# Substitutions in an antibody Fv against a bacterial TPR protein

The surface covered by this antibody Fv was a largely helical, nonpolar patch of a bacterial protein containing tetratricopeptide repeats (TPRs). In the starting design, heavy CDR3 lay across the target's first helix and a later helical stretch, with the light chain alongside. All structures and binding effects described here were computed, not measured.

Target sequence, possibly a single domain: MLVKLSFAELMLTARPGDKNICRKIVRLTKGIENKKPVHAALLIYKARAMRGLGILYAARETLAGALRRRKALTEELIRTLRYERVLVYEELGKPKRARSELEKLCAEDPEYKDVAARLGL

Starting design: VH: QVQLVQSGAEVKKPGSSVKVSCKASGGSVSNLLIGWVRQAPGQGLEWVGSVVPTDGITNYARKFQGRVTITADKSSNIAYMELTSLRFEDTAVYYCARSPARKILGVSIPGLYDFDVWGQGTTVTVSS VL: QSALTQPPSASGSPGQSVTISCTGTYNEDGLFAGASWYQQHAGKVPKLMIFENSKRPSGVPDRFSGSKSGNTASLTVSGLQAEDEADYYCSSRDFLNDSLVFGGGTKLTVL

Predicted starting complex, target first:
């Protein structure tokens, strides 16, 4: 799991839109269940790769599945999963759902990533 | 700052074994990766293997599988590399090196084989 | 058997730029990511110059730069100086076999 996580981070950071890299990450993360923080981190990279491939409903389902086990997650992982879900909602053409989630994230921490900027604040 | 100090030079006969030590000082080794890299005279760098001292997980280059054992004693901050059934071509300088731990989304990853601190090297000479 | 291929030598005059290549040759089981570059002066221990394809450790001058495209990593040394004359090694992690591979090395001569 840790080797797969380091691969996904390195390759997707270097080439965020490379479809071949995205396909490799999806294959490497097949069948992962959210039981430990490393699994949730891998599912975040799986969802990022799925977004890069344009398979947005699969990305949404991956993020939703991970968020169903919140008690096993750190606050950092929960916020990252929610932020990735905002990006998926935006690309699905669901701006009301995206904005609703952004407003919750911003209320918790106005300096988190670019959430305030995305709200036009 | 982590510093790596290795044991002294060794002269060994073919078929014998050598055990090289690598002591870390000046920082924690609990979440580092310690790698072993050798260099034969006039040759390039060759990875031998690695250990993560916190859990004892090792990886060995295929060429050395069955002949090398890499260990770490977390309490003393010493890593060891033992190479058995020595051959003339095992004559080299043996380096230990460390790769610092990283975090990815708050998950601690043992080092990624980016060796930023090197020991001074231990010369092992295999001769009859 | 995964391998990293470097040219055995490279050269340039003071003030010029030189690029050293490092190309991965896999067997079917190998995956390379995250190239590192090491400088080694004669009789000295290796020094990390580049990691994660393009990152520089603290204290490494910005005239040393790294990049990766496909299976080829590149180290570029700009503004060549006499002290840049050394052997240069690339390395990369093979994530499929959970191993590390070094290139054969490139001797850089400053003319």
């Amino acid at each position: 799991m840790l080797v797969k996580l380091s691969f996904a981070e390195l390759m997707l950071t270097a080439r965020p839109g490379d479809k071949n890299i995205c396909r490799k990450i999806v294959r490497l993360t097949k069948g992962i269940e959210n039981k430990k923080p490393v699994h949730a981190a891998l599912l975040i990279y799986k969802a990022r790769a799925m977004r890069g491939l344009g398979i947005l409903y699969a990305a949404r389902e991956t993020l939703a599945g991970a968020l169903r086990r919140r008690k096993a997650l750190t606050e950092e992982l929960i916020r990252t999963l929610r932020y990735e879900r905002v990006l998926v909602y935006e690309e699905l053409g669901k701006p009301k759902r995206a904005r609703s989630e952004l407003e919750k994230l911003c209320a918790e921490d106005p300096e988190y990533k670019d959430v305030a900027a995305r709200l036009g604040l | 700052q982590v510093q790596l100090v290795q044991s002294g030079a060794e002269v060994k006969k073919p078929g014998s074994s050598v055990k090289v030590s690598c002591k870390a000082s000046g920082g924690s080794v609990s979440n580092l990766l310690i790698g072993w890299v050798r260099q034969a005279p006039g040759q390039g760098l060759e990875w031998v293997g690695s250990v993560v001292p916190t859990d004892g997980i090792t990886n060995y280059a295929r060429k050395f599988q069955g002949r090398v054992t890499i260990t770490a004693d977390k309490s003393s901050n010493i890593a060891y590399m033992e190479l058995t059934s020595l051959r003339f071509e095992d004559t080299a300088v043996y380096y230990c090196a460390r790769s610092p731990a990283r975090k990815i989304l708050g998950v601690s990853i043992p080092g990624l084989y980016d060796f930023d601190v090197w020991g001074q090297g231990t010369t092992v000479t295999v001769s009859s | 058997q995964s391998a990293l291929t470097q040219p055995p030598s490279a050269s340039g005059s003071p003030g010029q730029s030189v690029t050293i290549s490092c190309t991965g040759t896999y067997n079917e089981d190998g995956l390379f990511a995250g190239a590192s570059w090491y400088q080694q002066h004669a009789g000295k221990v290796p020094k990390l110059m580049i990691f994660e394809n393009s990152k520089r450790p603290s204290g490494v001058p910005d005239r040393f730069s790294g990049s990766k495209s496909g299976n080829t990593a590149s180290l570029t040394v700009s503004g060549l100086q006499a002290e840049d004359e050394a052997d240069y090694y690339c390395s990369s992690r093979d994530f499929l076999n959970d191993s590390l591979v070094f290139g054969g090395g490139t001797k850089l001569t400053v003319l």

Numbering is sequential along each chain. Binder residues are marked heavy or light; all others belong to the target. Each variant was built on the best design so far, called the working design.

1. Heavy isoleucines 104 and 109 went to valine, and heavy isoleucine 57 to threonine. The first had touched Leu5, Ser6, Glu9 and Tyr45, the second Leu2 and Ser6, and the third nothing steadily. Per the model, recognition probably stayed intact, and the working design stood. Heavy Val104 lost Ser6, while heavy Val109 traded Leu2 for Leu5. Valine, one carbon shorter but still branched and nonpolar, apparently sufficed.

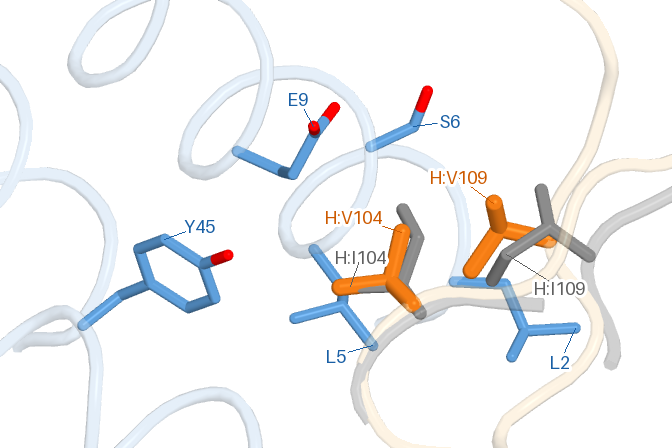
Heavy isoleucines 104 and 109 to valine near Leu2, Leu5, Ser6, Glu9 and Tyr45, with old side chains gray, new ones orange and target residues blue. Throughout, dashed lines are the polar contacts of just the one model drawn; some don't hold up in repeat predictions, and the text doesn't count them.

2. Heavy isoleucine 104 to valine returned, with heavy proline 110 to leucine and light leucine 31 to threonine. The proline had grazed Leu2; the leucine had no steady contact. The predicted interaction was weakened. Heavy Leu110 met Leu2 and made a backbone hydrogen bond to Ser6, but light-chain contacts with Leu10 and Met11 were lost. Since the valine was tolerated earlier, losing proline's rigidity or the light leucine may have mattered.

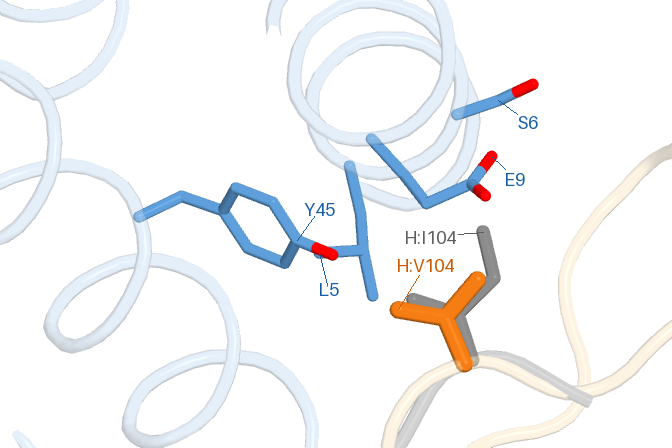
Heavy isoleucine 104 to valine, with Leu5, Ser6, Glu9 and Tyr45.

3. Heavy isoleucine 104 went to asparagine, heavy leucine 105 to valine and heavy valine 107 to threonine. The leucine had rested on Ala41, Ile44 and Tyr45, and the valine on Leu5, Pro37 and Val38. One would expect far weaker binding than the working design's. No reliable pose emerged, plausibly because the loop became shorter in reach and more polar against nonpolar surface.

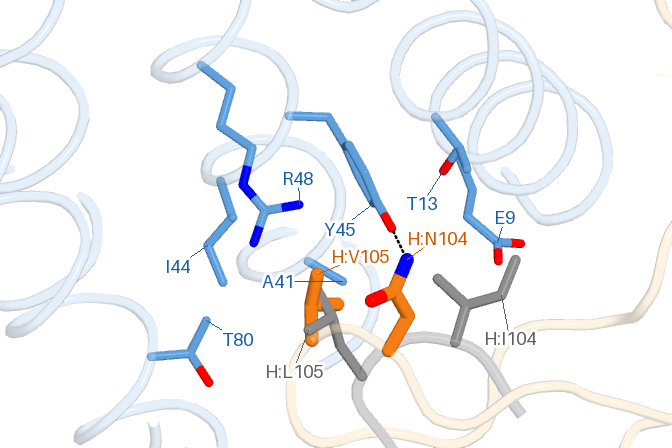
Heavy leucine 105 to valine and isoleucine 104 to asparagine, near Glu9, Ala41, Ile44 and Tyr45.

4. Heavy leucine 105 and light leucine 31 went to lysine, and light phenylalanine 95, which had covered Val3, Ser6 and Phe7, to valine. The computed effect on binding was severely detrimental, leaving the complex uncertain. Burying a charge beside Ala41 and Ile44 would be costly, though the other substitutions could share the blame.

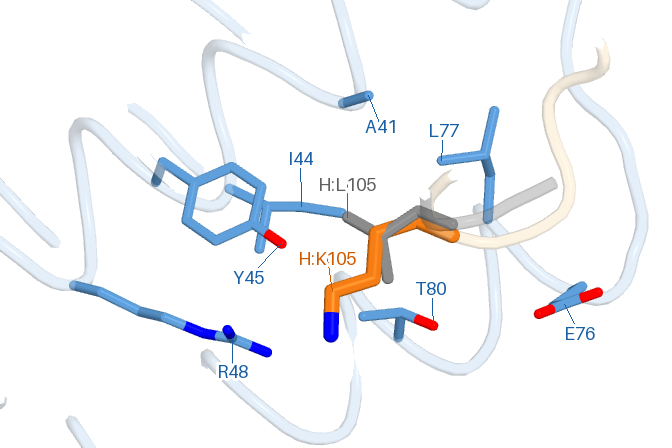
Heavy leucine 105 to lysine, with Ala41, Ile44, Tyr45 and Leu77.

5. Heavy isoleucines 104 and 109 went to tyrosine, and heavy leucine 105 to phenylalanine, replacing aliphatic contacts on both helical stretches. Relative to the working design, predicted binding was far worse. The Fv could not be placed confidently; three rings may have been too bulky for this surface.

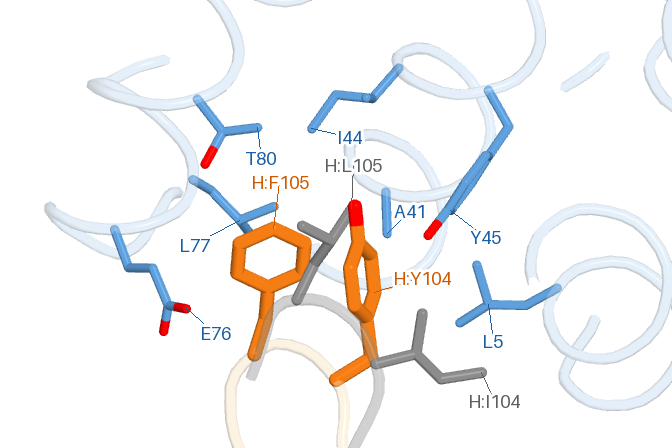
Heavy leucine 105 to phenylalanine and isoleucine 104 to tyrosine, near Leu5, Ala41, Ile44 and Tyr45.

6. Light glycine 34 went to isoleucine, light phenylalanine 95 to leucine and light aspartate 98 to phenylalanine. The glycine had only brushed Leu10, and the aspartate Val3. Per the model, recognition was probably unchanged, so none was kept. In a shifted pose, light Leu95 met Phe7 and Met11, while light Phe98 covered Val3 and Phe7, perhaps compensating for the lost ring.

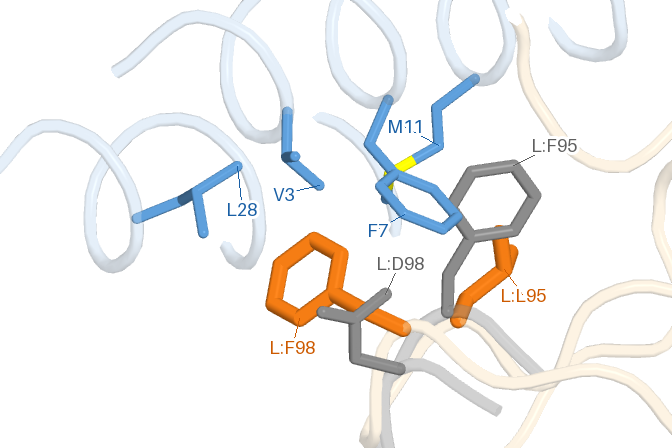
Light phenylalanine 95 to leucine and aspartate 98 to phenylalanine near Val3, Phe7 and Met11, with the old binder laid onto the new pose.

7. Heavy leucine 105 to lysine and light phenylalanine 95 to leucine came with light glutamate 52 to aspartate. The glutamate had touched Leu10 and sat near the like-charged Glu9. The modelled interaction was greatly weakened, with no dependable pose. Light Leu95 had been tolerated in variant 6, so suspicion fell chiefly on the lysine shared with variant 4.

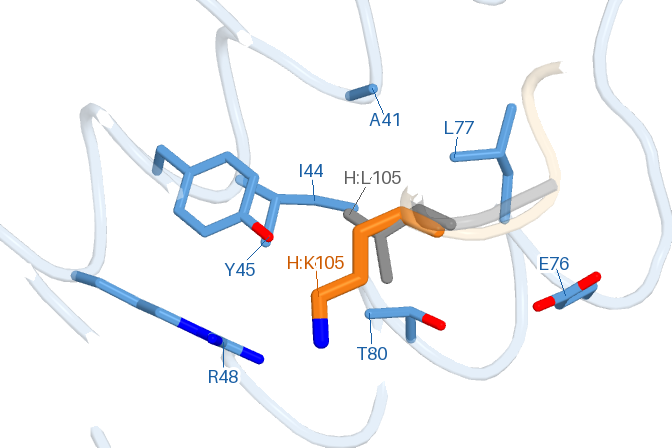
Heavy leucine 105 to lysine, with Ala41, Ile44, Tyr45 and Arg48.

8. Heavy leucine 112 went to threonine, light alanine 33 to tryptophan and light glutamate 52 to valine. The leucine had skimmed Ser6, and the alanine had touched Phe7 and Met11. One would expect this variant to bind more weakly. Light Trp33 reached Leu10 instead of those two residues, and light Val52 made no steady contact. Lost packing may have outweighed any relief of charge repulsion.

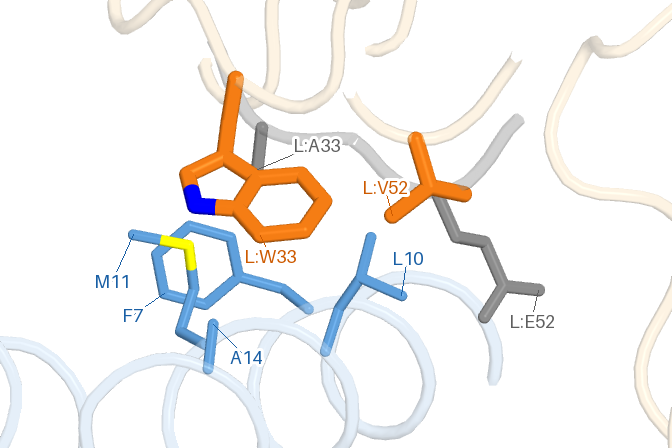
Light alanine 33 to tryptophan and glutamate 52 to valine, near Phe7, Leu10, Met11 and Ala14.

9. Heavy glycine 106, which had grazed Glu76, went to valine, light glycine 34 to aspartate, and light phenylalanine 95 to lysine. The predicted effect was strongly detrimental, and no trustworthy pose was found. Charge beside Phe7 or lost glycine flexibility could explain it.

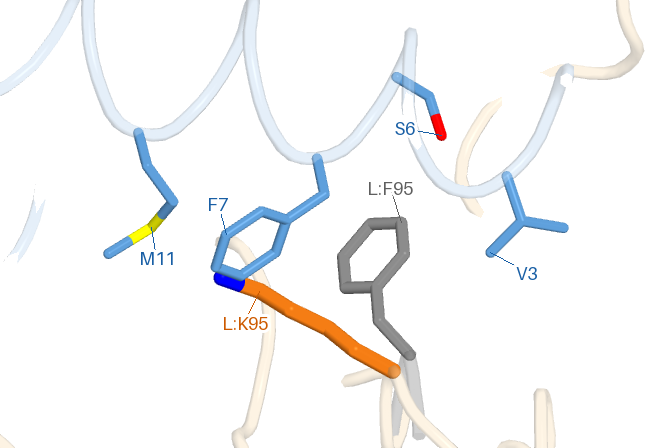
Light phenylalanine 95 to lysine near Val3, Ser6, Phe7 and Met11, with the variant laid onto the earlier pose.

10. Heavy threonine 54, without steady contact, went to serine, heavy valine 107 to isoleucine, and heavy isoleucine 109 to valine. Predicted binding about matched the working design, which stayed. Heavy Ile107 retained Leu5, Pro37 and Val38, and heavy Val109 touched Leu2 and Leu5. Both sites seemed to accept either branched side chain.

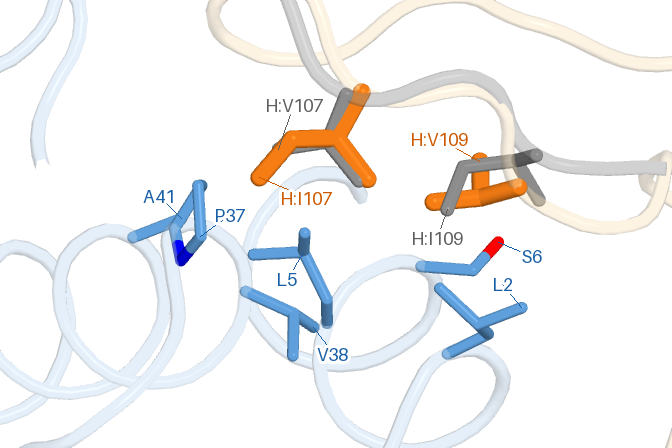
Heavy valine 107 to isoleucine and isoleucine 109 to valine, near Leu2, Leu5, Pro37 and Val38.

11. Heavy valine 107 went to phenylalanine, heavy proline 110 to isoleucine and light glutamate 52 to leucine, altering contacts with Pro37, Leu2 and Leu10 respectively. Per the model, recognition was probably badly impaired. The pose was unresolved; the ring may have crowded Pro37 and Val38, or the loop may have needed its proline.

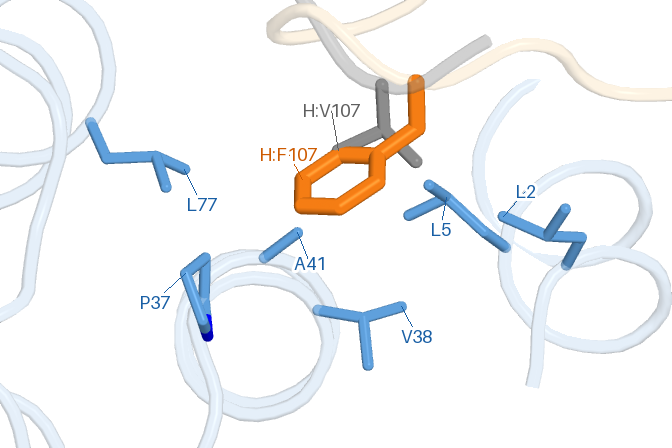
Heavy valine 107 to phenylalanine, with Leu5, Pro37, Val38 and Ala41.

12. Heavy threonine 54 to serine and heavy valine 107 to isoleucine returned, with heavy tyrosine 113 to asparagine. The tyrosine had no steady contact. The computed interaction was strengthened, and this became the working design. The pose shifted: heavy Asn113 touched Leu10, and heavy Val52 and Ile57 reached Val3. Comparison with variant 10 suggested that removing the tyrosine let the Fv settle differently, although heavy position 109 also differed. Heavy Arg102 formed a salt bridge with Glu9, but it had done so in unimproved variants too.

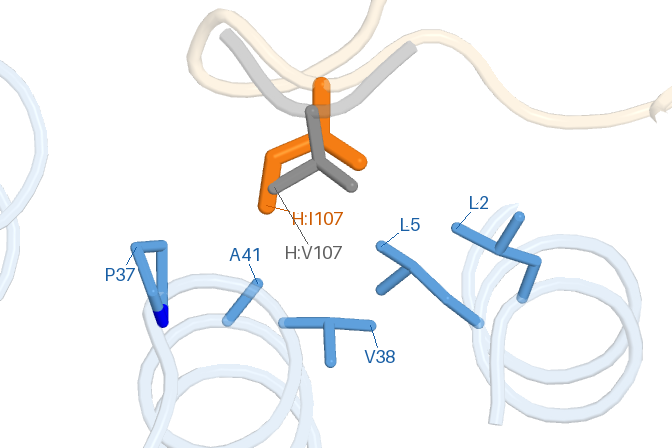
Heavy valine 107 to isoleucine, with Leu5, Pro37, Val38 and Ala41.

13. Heavy proline 100 went to glycine, heavy isoleucine 109 to valine and light serine 99 to alanine. Only the isoleucine had steady contacts, now Leu5 and Ser6. One would expect tighter binding, and all three were carried forward. Heavy Val109 added Leu2, heavy Asn31 also reached Leu2, and heavy Arg102 hydrogen-bonded to Ser6. Glycine may have let the loop adjust, but no substitution was isolated.

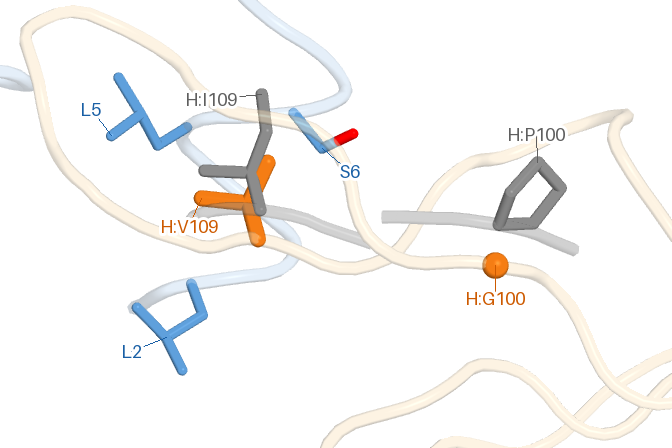
Heavy isoleucine 109 to valine and proline 100 to glycine, with Leu2, Leu5 and Ser6.

14. Heavy leucine 105 went to serine, and heavy valine 109 and leucine 112 to tyrosine. By now the first leucine lay against Ala41, Ile44, Leu77 and Thr80, and the second against Ser6, Phe7 and Leu10. The modelled effect was highly detrimental, with no credible pose. Serine probably left a nonpolar site unfilled, while the tyrosines may have crowded the first helix.

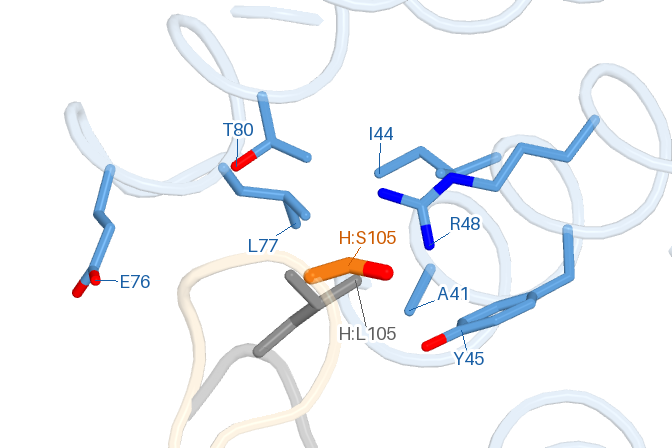
Heavy leucine 105 to serine, with Ala41, Ile44, Leu77 and Thr80.

15. Heavy isoleucine 104 went to tyrosine, heavy isoleucine 107 to aspartate and light phenylalanine 95 to tyrosine. The isoleucines had flanked Leu5, and the phenylalanine had touched Phe7, Leu10, Met11 and Ile21. Relative to the working design, predicted binding was far worse, and placement was uncertain. A carboxylate against Pro37 and Val38 was a plausible cause, as was the added bulk.

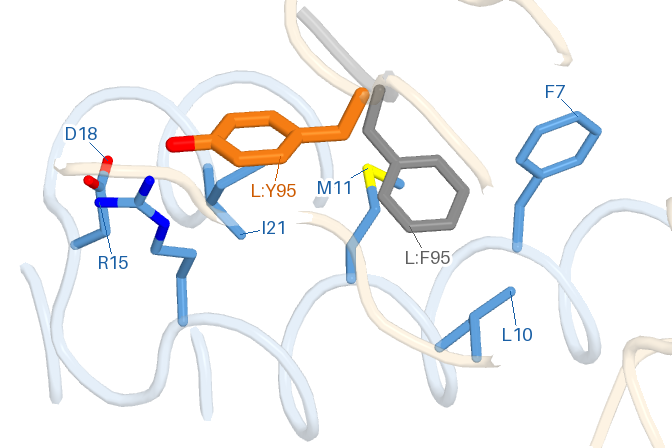
Light phenylalanine 95 to tyrosine near Phe7, Leu10, Met11 and Ile21, with the variant laid onto the earlier pose.

The best design was variant 13, which also carried the substitutions of variant 12. It had a confidently modelled interface and was predicted to bind far better than the start.

Final design: VH: QVQLVQSGAEVKKPGSSVKVSCKASGGSVSNLLIGWVRQAPGQGLEWVGSVVPSDGITNYARKFQGRVTITADKSSNIAYMELTSLRFEDTAVYYCARSGARKILGISVPGLNDFDVWGQGTTVTVSS VL: QSALTQPPSASGSPGQSVTISCTGTYNEDGLFAGASWYQQHAGKVPKLMIFENSKRPSGVPDRFSGSKSGNTASLTVSGLQAEDEADYYCSSRDFLNDALVFGGGTKLTVL

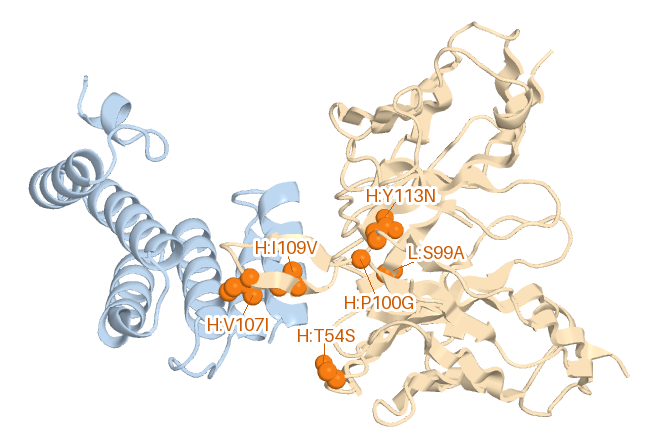
The final complex, with the target pale blue, the binder pale orange and side chains that differ from the start as orange spheres.

For this target, the predictions favored medium-sized aliphatic side chains along heavy CDR3: isoleucine or valine at 104, 107 and 109 around Leu5, and leucine at 112 over Phe7 and Leu10. Heavy Leu105 belonged against Ala41, Ile44 and Leu77; every variant replacing it fared far worse, though always with other substitutions. Heavy Pro110 also seemed worth keeping. Light position 95 suited a nonpolar side chain over Phe7 and Met11. Polar contacts complemented this core, with heavy Arg102 meeting Ser6 and Glu9, the heavy Gly106 backbone meeting Glu76, and light Asp98 pairing with Lys24. The predictions disfavored combinations that put charged, polar or aromatic side chains at heavy 104, 105, 107 or 109.